The target was an aminoalkylphosphonate N-acetyltransferase from Phycisphaerae, or possibly one domain of it. The site combined a glycine-rich, arginine-flanked loop with neighboring helices that offered small and nonpolar side chains. All structures were computed, and every effect described here rests on a prediction of the interface, not on a measurement.

Target sequence: MNTPQRAGSPTIVQARSAEQLRAFESLCREYAASLPFSLCFQGFEDEMRTLPGKYAPPSGRILLAMVGDQYAGCVALREIPTLDGDAGPVCEMKRMFVRPEFRGLGLGRLLAVRLLEEAKAAGYGTMKLDSEDTFVAATALYRTLGFVETARYNDDPHPHTIWMAKRL

Starting binder, a 66-residue minibinder: MKFTAEQLIELYNLDPELFKKMLEKVKKANRRRKKSGLLEDEDGMSDEEYDEVMKFWEEEEKRLNQ

Modelled complex:
């Protein structure tokens, strides 16, 4: 008798508790395991070991999408250096992931929109991201949110990286 | 923007409304190709990849209606 909308009424929460940070770590590891290439494993492990790390408030955010009591997806932001031409302080979107079991609920867009709202509320003037150019789905979503391709802003060694930015 | 089947299906995970929009563009492009009798349309997919996406979408519609 339940409708998909009632069952799929997700909420977005900021991760703060040890349980919520462990859930974020678990989602990040699930995403990493799904990739056809390895992330820089030492850097990834160091990031996971030190959570919330650079994602800690007040300068950072970790968002979790919840459906009922289940953690369905995540995204985070952290402060990065402001470069020539940037509007205001700059943050970076990282760790976007939606579990396939929770597909069809629009969680990728919801997480990205809420992260943009959090960034604006935190006083950031620009949000940046990098993505591999074969991740066409994520890039398509980000373009609809007003991200545009920009010059490199980090030393990511991965070939075929695309850098994008949005003024807030 | 040109998608493989896997990429378009992955878009559904992130944004099902955008997926539906892109799928409609592919359907239109494939109808143009078939009507014209030409080899390809820049916005379309191969028949094999299109069939893969349509199989995915038909199964997903069934899941959503149960």
């Amino acid at each position: 008798m339940n409708t998909p909308q009632r069952a799929g009424s997700p909420t977005i929460v900021q991760a703060r508790s040890a349980e919520q940070l462990r859930a974020f770590e678990s989602l990040c590891r699930e995403y990493a395991a799904s990739l056809p290439f390895s992330l820089c494993f030492q850097g990834f492990e160091d990031e996971m070991r030190t959570l919330p790390g650079k994602y800690a408030p007040p300068s950072g955010r970790i968002l979790l999408a919840m459906v009922g009591d289940q953690y369905a997806g995540c995204v985070a932001l952290r402060e990065i250096p402001t470069l020539d031409g940037d509007a205001g302080p700059v943050c970076e979107m990282k760790r976007m992931f939606v579990r396939p079991e929770f597909r069809g609920l629009g969680l990728g867009r919801l997480l990205a929109v809420r992260l943009l709202e959090e960034a604006k509320a935190a006083g950031y003037g620009t949000m940046k991201l990098d993505s591999e150019d074969t991740f066409v789905a994520a890039t398509a979503l980000y373009r609809t949110l007003g991200f545009v391709e920009t010059a490199r802003y980090n030393d990511d060694p991965h070939p075929h990286t695309i850098w994008m930015a949005k003024r807030l | 923007m040109k998608f493989t089947a896997e990429q378009l299906i992955e878009l559904y995970n992130l944004d099902p409304e955008l997926f539906k929009k892109m799928l409609e563009k592919v359907k239109k492009a494939n109808r143009r190709r078939k009507k014209s009798g030409l080899l390809e349309d820049e916005d379309g997919m191969s028949d094999e990849e299109y069939d893969e996406v349509m199989k995915f979408w038909e199964e997903e519609e069934k899941r959503l209606n149960q």

The target's loop side ran from V98 through R103 and the glycines to R109, and its adjacent helical face ran from V136 to T144. Each mutant was built on, and compared with, the best design so far, called the template.

## Mutant 1: Q7->M + E60->L

Binder Q7, in the first helix, lay against target V136, while E60, in the third, formed a salt bridge with target R103. Predicted affinity was far lower, and no reliable binding pose emerged. Leucine cannot pair with arginine's charge, a plausible cost, although methionine may have contributed.

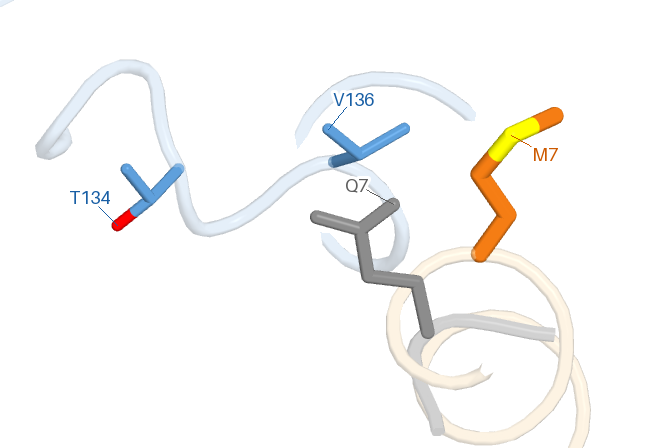
Q7->M overlaid on the template's pose near target T134 and V136, with the old side chain gray, the new one orange and target residues blue. In every panel, a dashed line is a polar contact in that particular model; only those that persist from model to model count as bonds in the text.

## Mutant 2: E10->Y + L11->H

Both first-helix residues only grazed target A137. The mutant came out far behind in the prediction and could not be placed with confidence. Rings may have fitted poorly here, but such light contacts did not explain so large a loss.

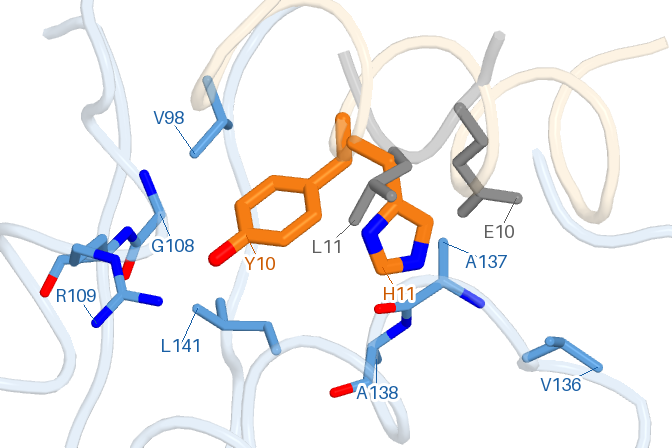
E10->Y and L11->H overlaid on the template's pose, with target residues including V136, A137 and L141.

## Mutant 3: M1->D + Q7->Y + E10->I

The binder's terminal M1 brushed target A140 and R143, Q7 rested on V136, and E10 skimmed A137. The result was a predicted loss. Y7 covered V136 and A137, and I10 met A137, but D1 made no lasting contact. Extra nonpolar packing was not enough, perhaps because a charged terminus suited this face poorly.

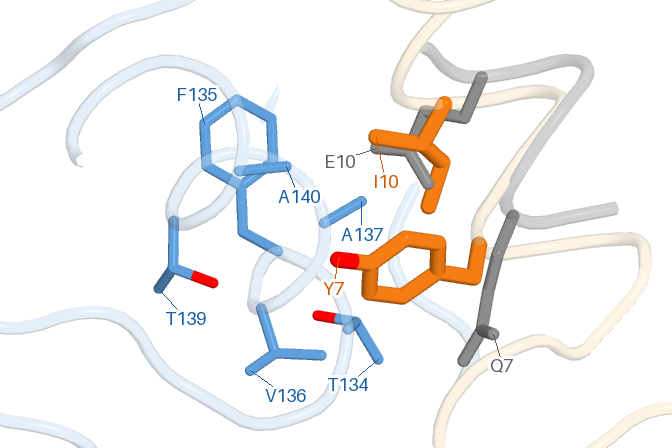
Q7->Y and E10->I beside target V136, A137 and their neighbors.

## Mutant 4: Y12->L + P16->S + E60->Q

Binder Y12 lay along target R103 and G104. P16, opening the second helix, touched G104 and G106, and E60 paired with R103. This mutant underperformed badly in silico, leaving its pose uncertain. Removing both an aromatic ring and a negative charge probably left the arginine poorly supported.

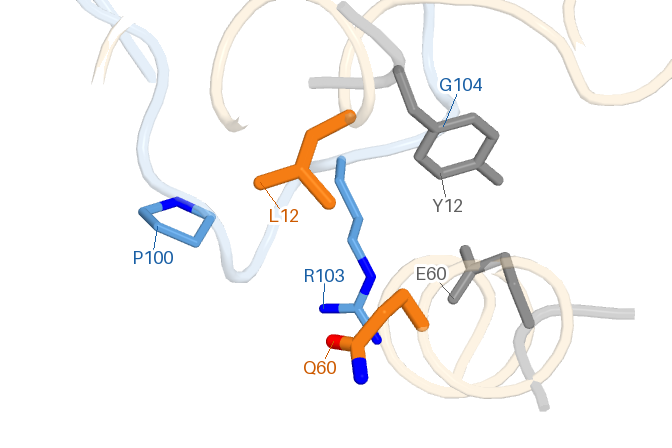
Y12->L and E60->Q overlaid on the template's pose near target P100, R103 and G104.

## Mutant 5: Y12->L + L14->Y

Besides Y12, which contacted target R103 and G104, this mutant altered L14. That leucine nestled among target V98, G108, A138 and L141, and its backbone hydrogen-bonded to those of G108 and R109. A large predicted loss followed, with no dependable pose. Tyrosine may have been too bulky for the pocket, though losing the ring at position 12 could also account for it.

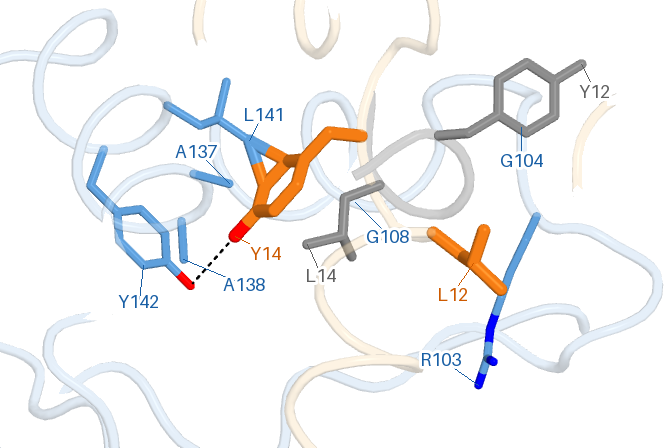
L14->Y and Y12->L with target residues including R103, G104, G108 and L141.

## Mutant 6: F3->Q + L14->M

F3, in the binder's opening loop, rested on target A137, and L14 filled the pocket beside G108. Predicted affinity was lower. M14 kept the backbone hydrogen bonds and reached target M96 but lost A138, while Q3 held no stable contact. Flexible methionine seemed to fit, so the cost could have come from its altered packing or from the missing phenyl ring.

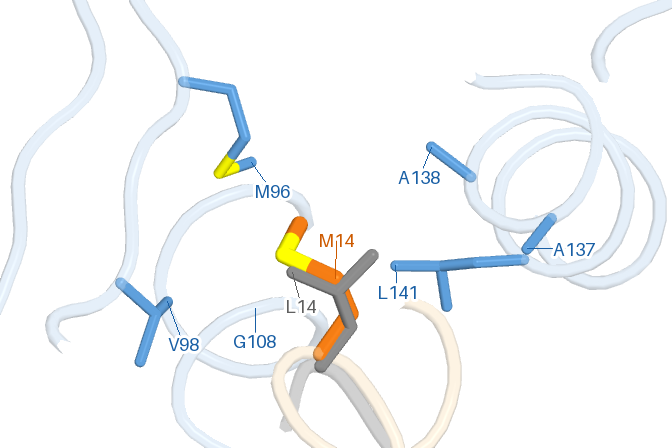
L14->M among target M96, V98, G108, A137, A138 and L141.

## Mutant 7: E10->I + N13->W

Binder E10 lightly touched target A137, and its first-helix neighbor N13 brushed V98 and R103. The pair fell far behind in the prediction, without a trustworthy pose. Since mutant 3 had docked with I10, suspicion fell on tryptophan, which may have crowded the target's loop.

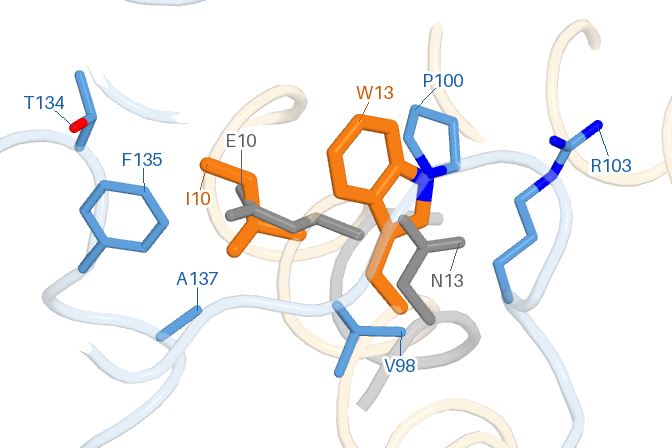
N13->W and E10->I near target V98, P100, R103 and A137.

## Mutant 8: N13->D + D43->Y

N13 sat at the edge of target V98 and R103, whereas D43, in a binder loop, had no regular partner. Predicted affinity dropped steeply. Y43 stayed off the interface, and D13 formed a salt bridge with R103. However, binder E60 lost its own bridge to that arginine, and binder R63 lost a hydrogen bond to its backbone. The new ion pair apparently displaced existing interactions instead of adding to them.

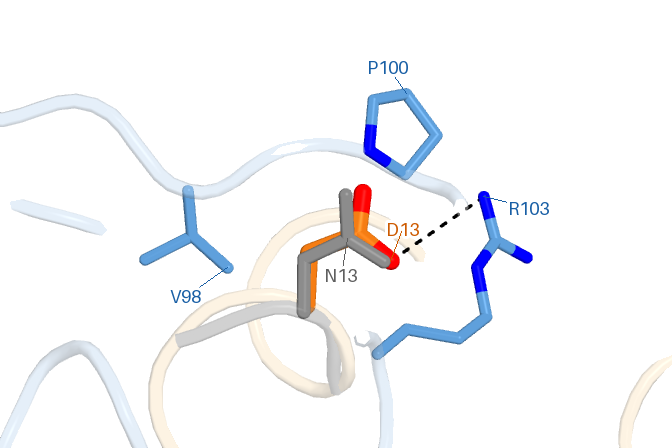
N13->D beside target V98, P100 and R103.

## Mutant 9: L14->I + R63->K

L14 occupied the pocket between target V98 and L141. Binder R63, in the third helix, lay against target R103 despite their like charges and hydrogen-bonded to its backbone. These conservative substitutions brought a large predicted loss and no convincing pose. Isoleucine branches next to the backbone, which may have disturbed the pocket fit or the hydrogen bonds to G108 and R109.

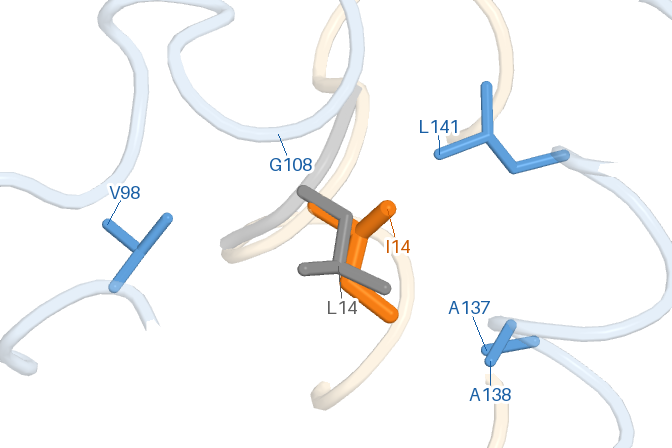
L14->I with target V98, G108, A137, A138 and L141.

## Mutant 10: F3->I + L14->I

Here the substitution in the pocket beside target G108 was joined by one at F3, which contacted target A137. The mutant underperformed severely in silico, and its placement was unresolved. Sharing this result with mutant 9 suggested that position 14 depended on shape as well as hydrophobicity, although neither mutant tested I14 alone.

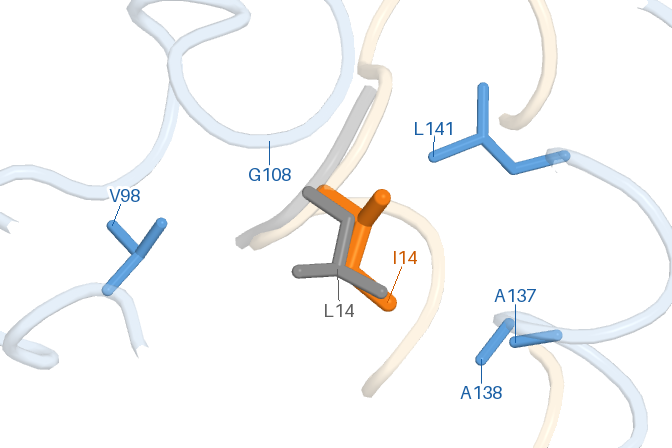
L14->I surrounded by target V98, G108, A137, A138 and L141.

## Mutant 11: L14->F + P16->S + E60->W

L14 sat in the target's pocket, P16 against G104 and G106, and E60 against R103. Predicted affinity was much lower, with no well-defined complex. An oversized ring in the pocket and the loss of the salt bridge were both plausible causes.

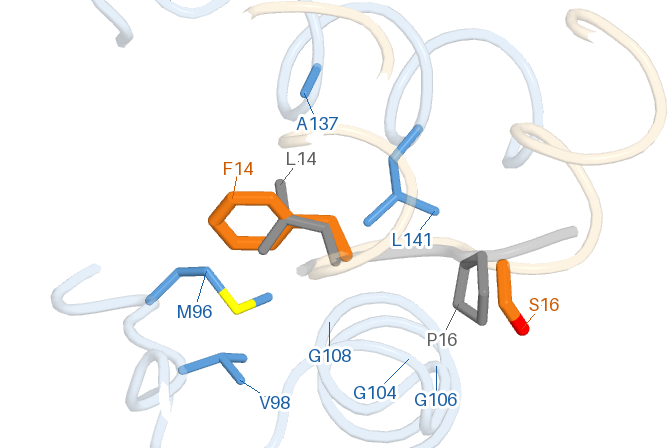
L14->F and P16->S with target residues including V98, G104, G106 and L141.

## Mutant 12: M1->L + P16->A

Binder M1 grazed target A140 and R143, and P16 lay on G104 and G106. This mutant came out ahead in the prediction and became the template. L1 just reached R143, and A16 retained contact with G104. The contacts did not explain the gain, though alanine may have let the second helix settle more comfortably against the glycine-rich loop.

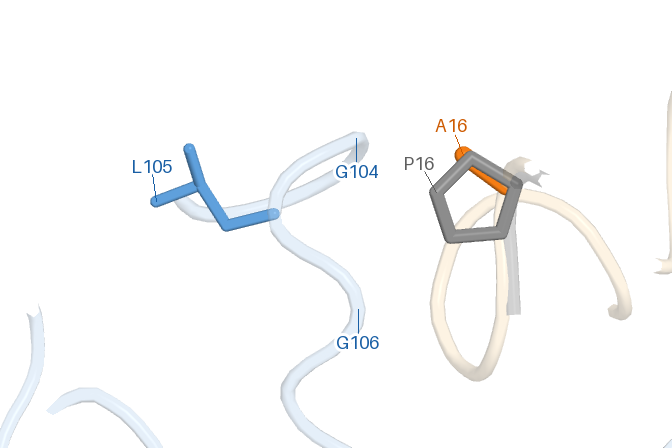
P16->A beside target G104, L105 and G106.

## Mutant 13: T4->N + K55->E + R63->M

Neither T4, in the binder's opening loop, nor K55, in its third helix, consistently touched the target. R63 still pressed its positive charge close to target R103. The mutant outperformed the template in silico and replaced it. None of the new side chains held a target contact, but binder L1 now packed against T139 and R143, and N13 hydrogen-bonded to the backbone of V98. Relief of charge repulsion was a likely contributor, though the substitutions were not tested separately.

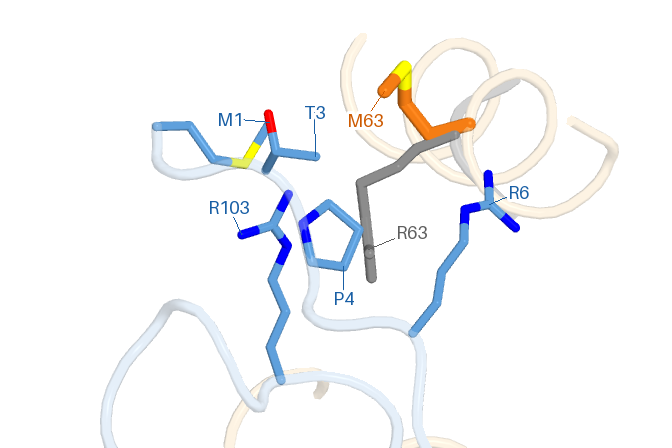
R63->M with target R103 and the target's N-terminal M1, T3, P4 and R6.

## Mutant 14: L14->P + L18->I

In the new template, L14 contacted target V98, G108, A137 and A138 and retained its backbone hydrogen bonds. L18, in the second helix, lay on target A140 and T144. The predicted loss was large, and no credible pose remained. Proline lacks an amide hydrogen and restricts the backbone, so it probably disrupted the pairing with G108 and R109.

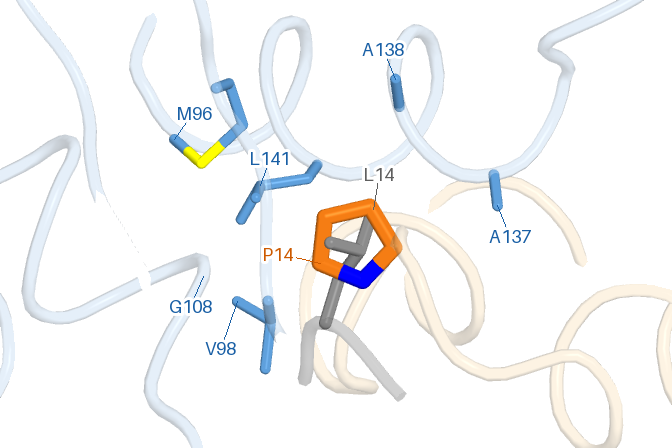
L14->P overlaid on the template's pose among target residues including V98, G108 and A138.

## Mutant 15: L11->I + D15->E

Binder L11 rested on target A137. D15, in the turn after the first helix, touched L141 and formed a salt bridge with R109. Predicted affinity fell sharply, and docking became unreliable. Charge and hydrophobicity were preserved, which pointed to geometry: glutamate may have been too long for the turn, or isoleucine awkward in the helix.

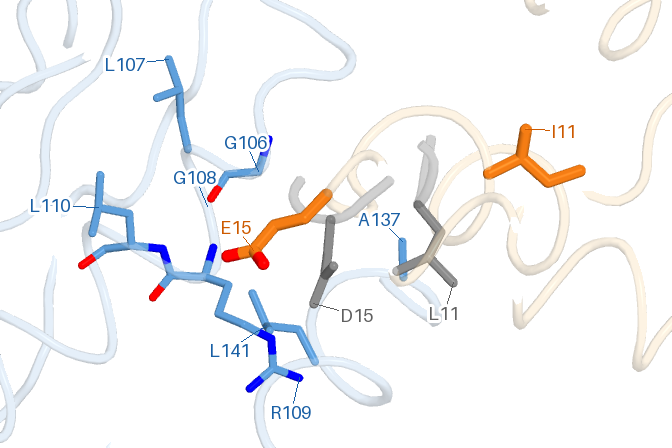
D15->E and L11->I overlaid on the template's pose near target R109, A137 and L141.

## Mutant 16: E6->Q + K21->V + D43->Y

These binder positions, in the first helix, the second helix and a loop, had no persistent target contacts. Predicted affinity was essentially unchanged, and the template was kept. The new residues also stayed clear of the target, although binder E10 lost its packing on A137. Tolerance of Y43 here suggested that D13 had been the liability in mutant 8.

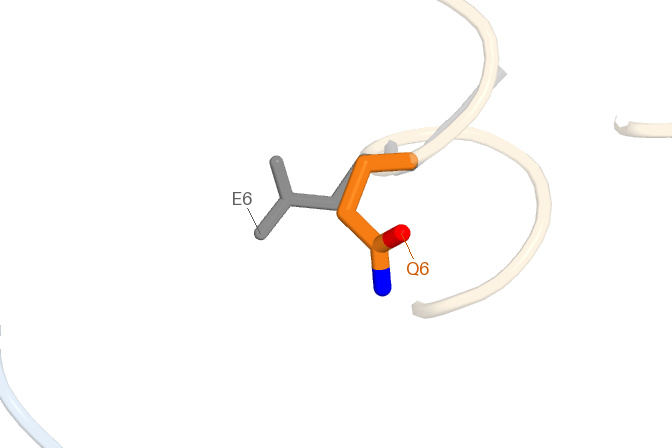
E6->Q, with no target residue close enough to be drawn.

## Mutant 17: E10->K + L14->E + L64->F

E10 lay against target A137 and L14 in the pocket, while L64, in the third helix, was away from the interface. The mutant finished far behind in the prediction, with its binding mode undetermined. Burying a carboxylate among nonpolar residues was the likeliest penalty.

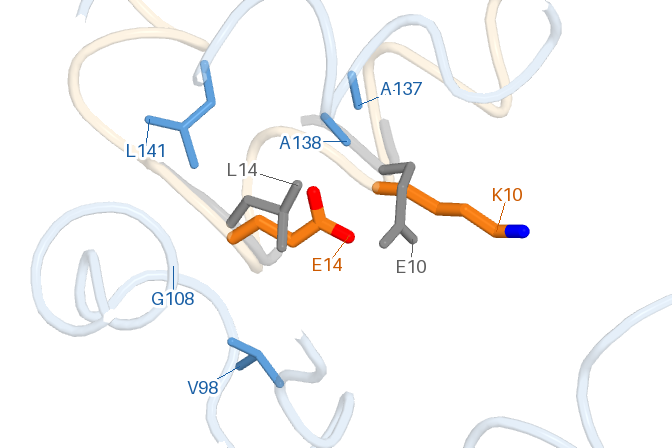
L14->E and E10->K overlaid on the template's pose near target V98, A137 and L141.

## Mutant 18: F3->L + Y12->K + E60->N

Binder F3 now covered target V136 and A140. Y12 lay on R103 and G104, with a backbone hydrogen bond to the latter, and E60 paired with R103. Another large predicted loss resulted, with no secure pose. Lysine would have brought a positive charge near R103 just as its acidic partner was removed, probably making that region repulsive.

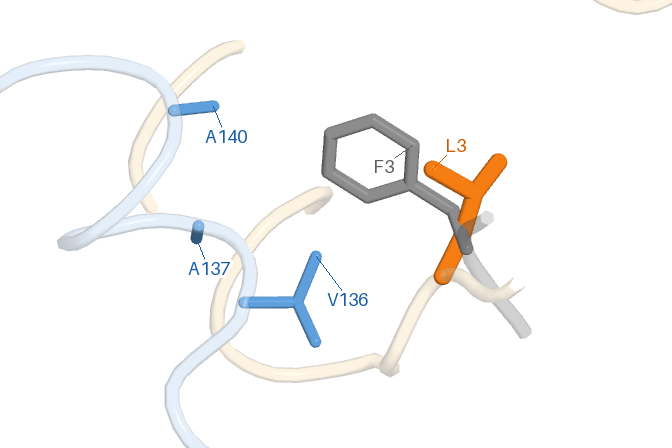
F3->L overlaid on the template's pose beside target V136, A137 and A140.

## What the target favored

The best design was mutant 13, which carried M1->L + T4->N + P16->A + K55->E + R63->M. It had a confidently modelled interface and higher predicted affinity than the starting binder.

Final sequence: LKFNAEQLIELYNLDAELFKKMLEKVKKANRRRKKSGLLEDEDGMSDEEYDEVMEFWEEEEKMLNQ

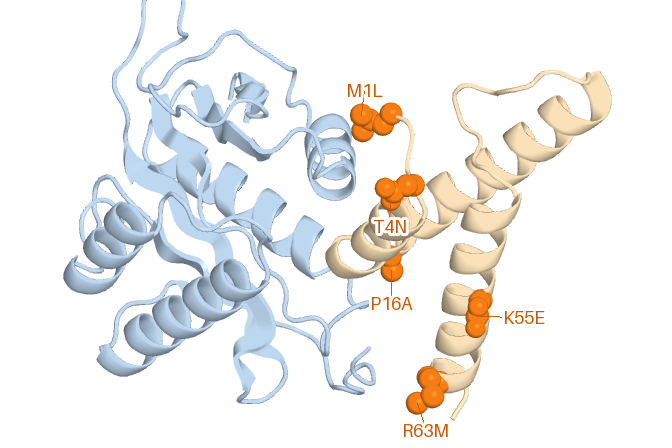
The final complex, with the target pale blue, the binder pale orange and side chains that differ from the start shown as orange spheres.

The predictions favored leucine at binder position 14, seated among target V98, G108, A137 and A138, with its backbone bonded to G108 and R109. Every mutant that replaced it fell behind, and only the one with methionine kept a confident pose. The target's arginines were best met by acidic residues, D15 for R109 and E60 for R103. Aromatic Y12, neutral N13 and small A16 lined the target's loop, while nonpolar L1, F3, L11 and L18 covered its helical face, assisted by Q7.

Because substitutions always came in groups, these preferences were inferences. The predictions argued against rings, beta-branching, proline or charge at position 14, against a bulky or acidic residue at 13, and against removing E60 or placing positive charge beside target R103. Even conservative changes around the pocket and its salt bridge accompanied large predicted losses, whereas the noncontacting positions 6, 21 and 43 appeared free to vary.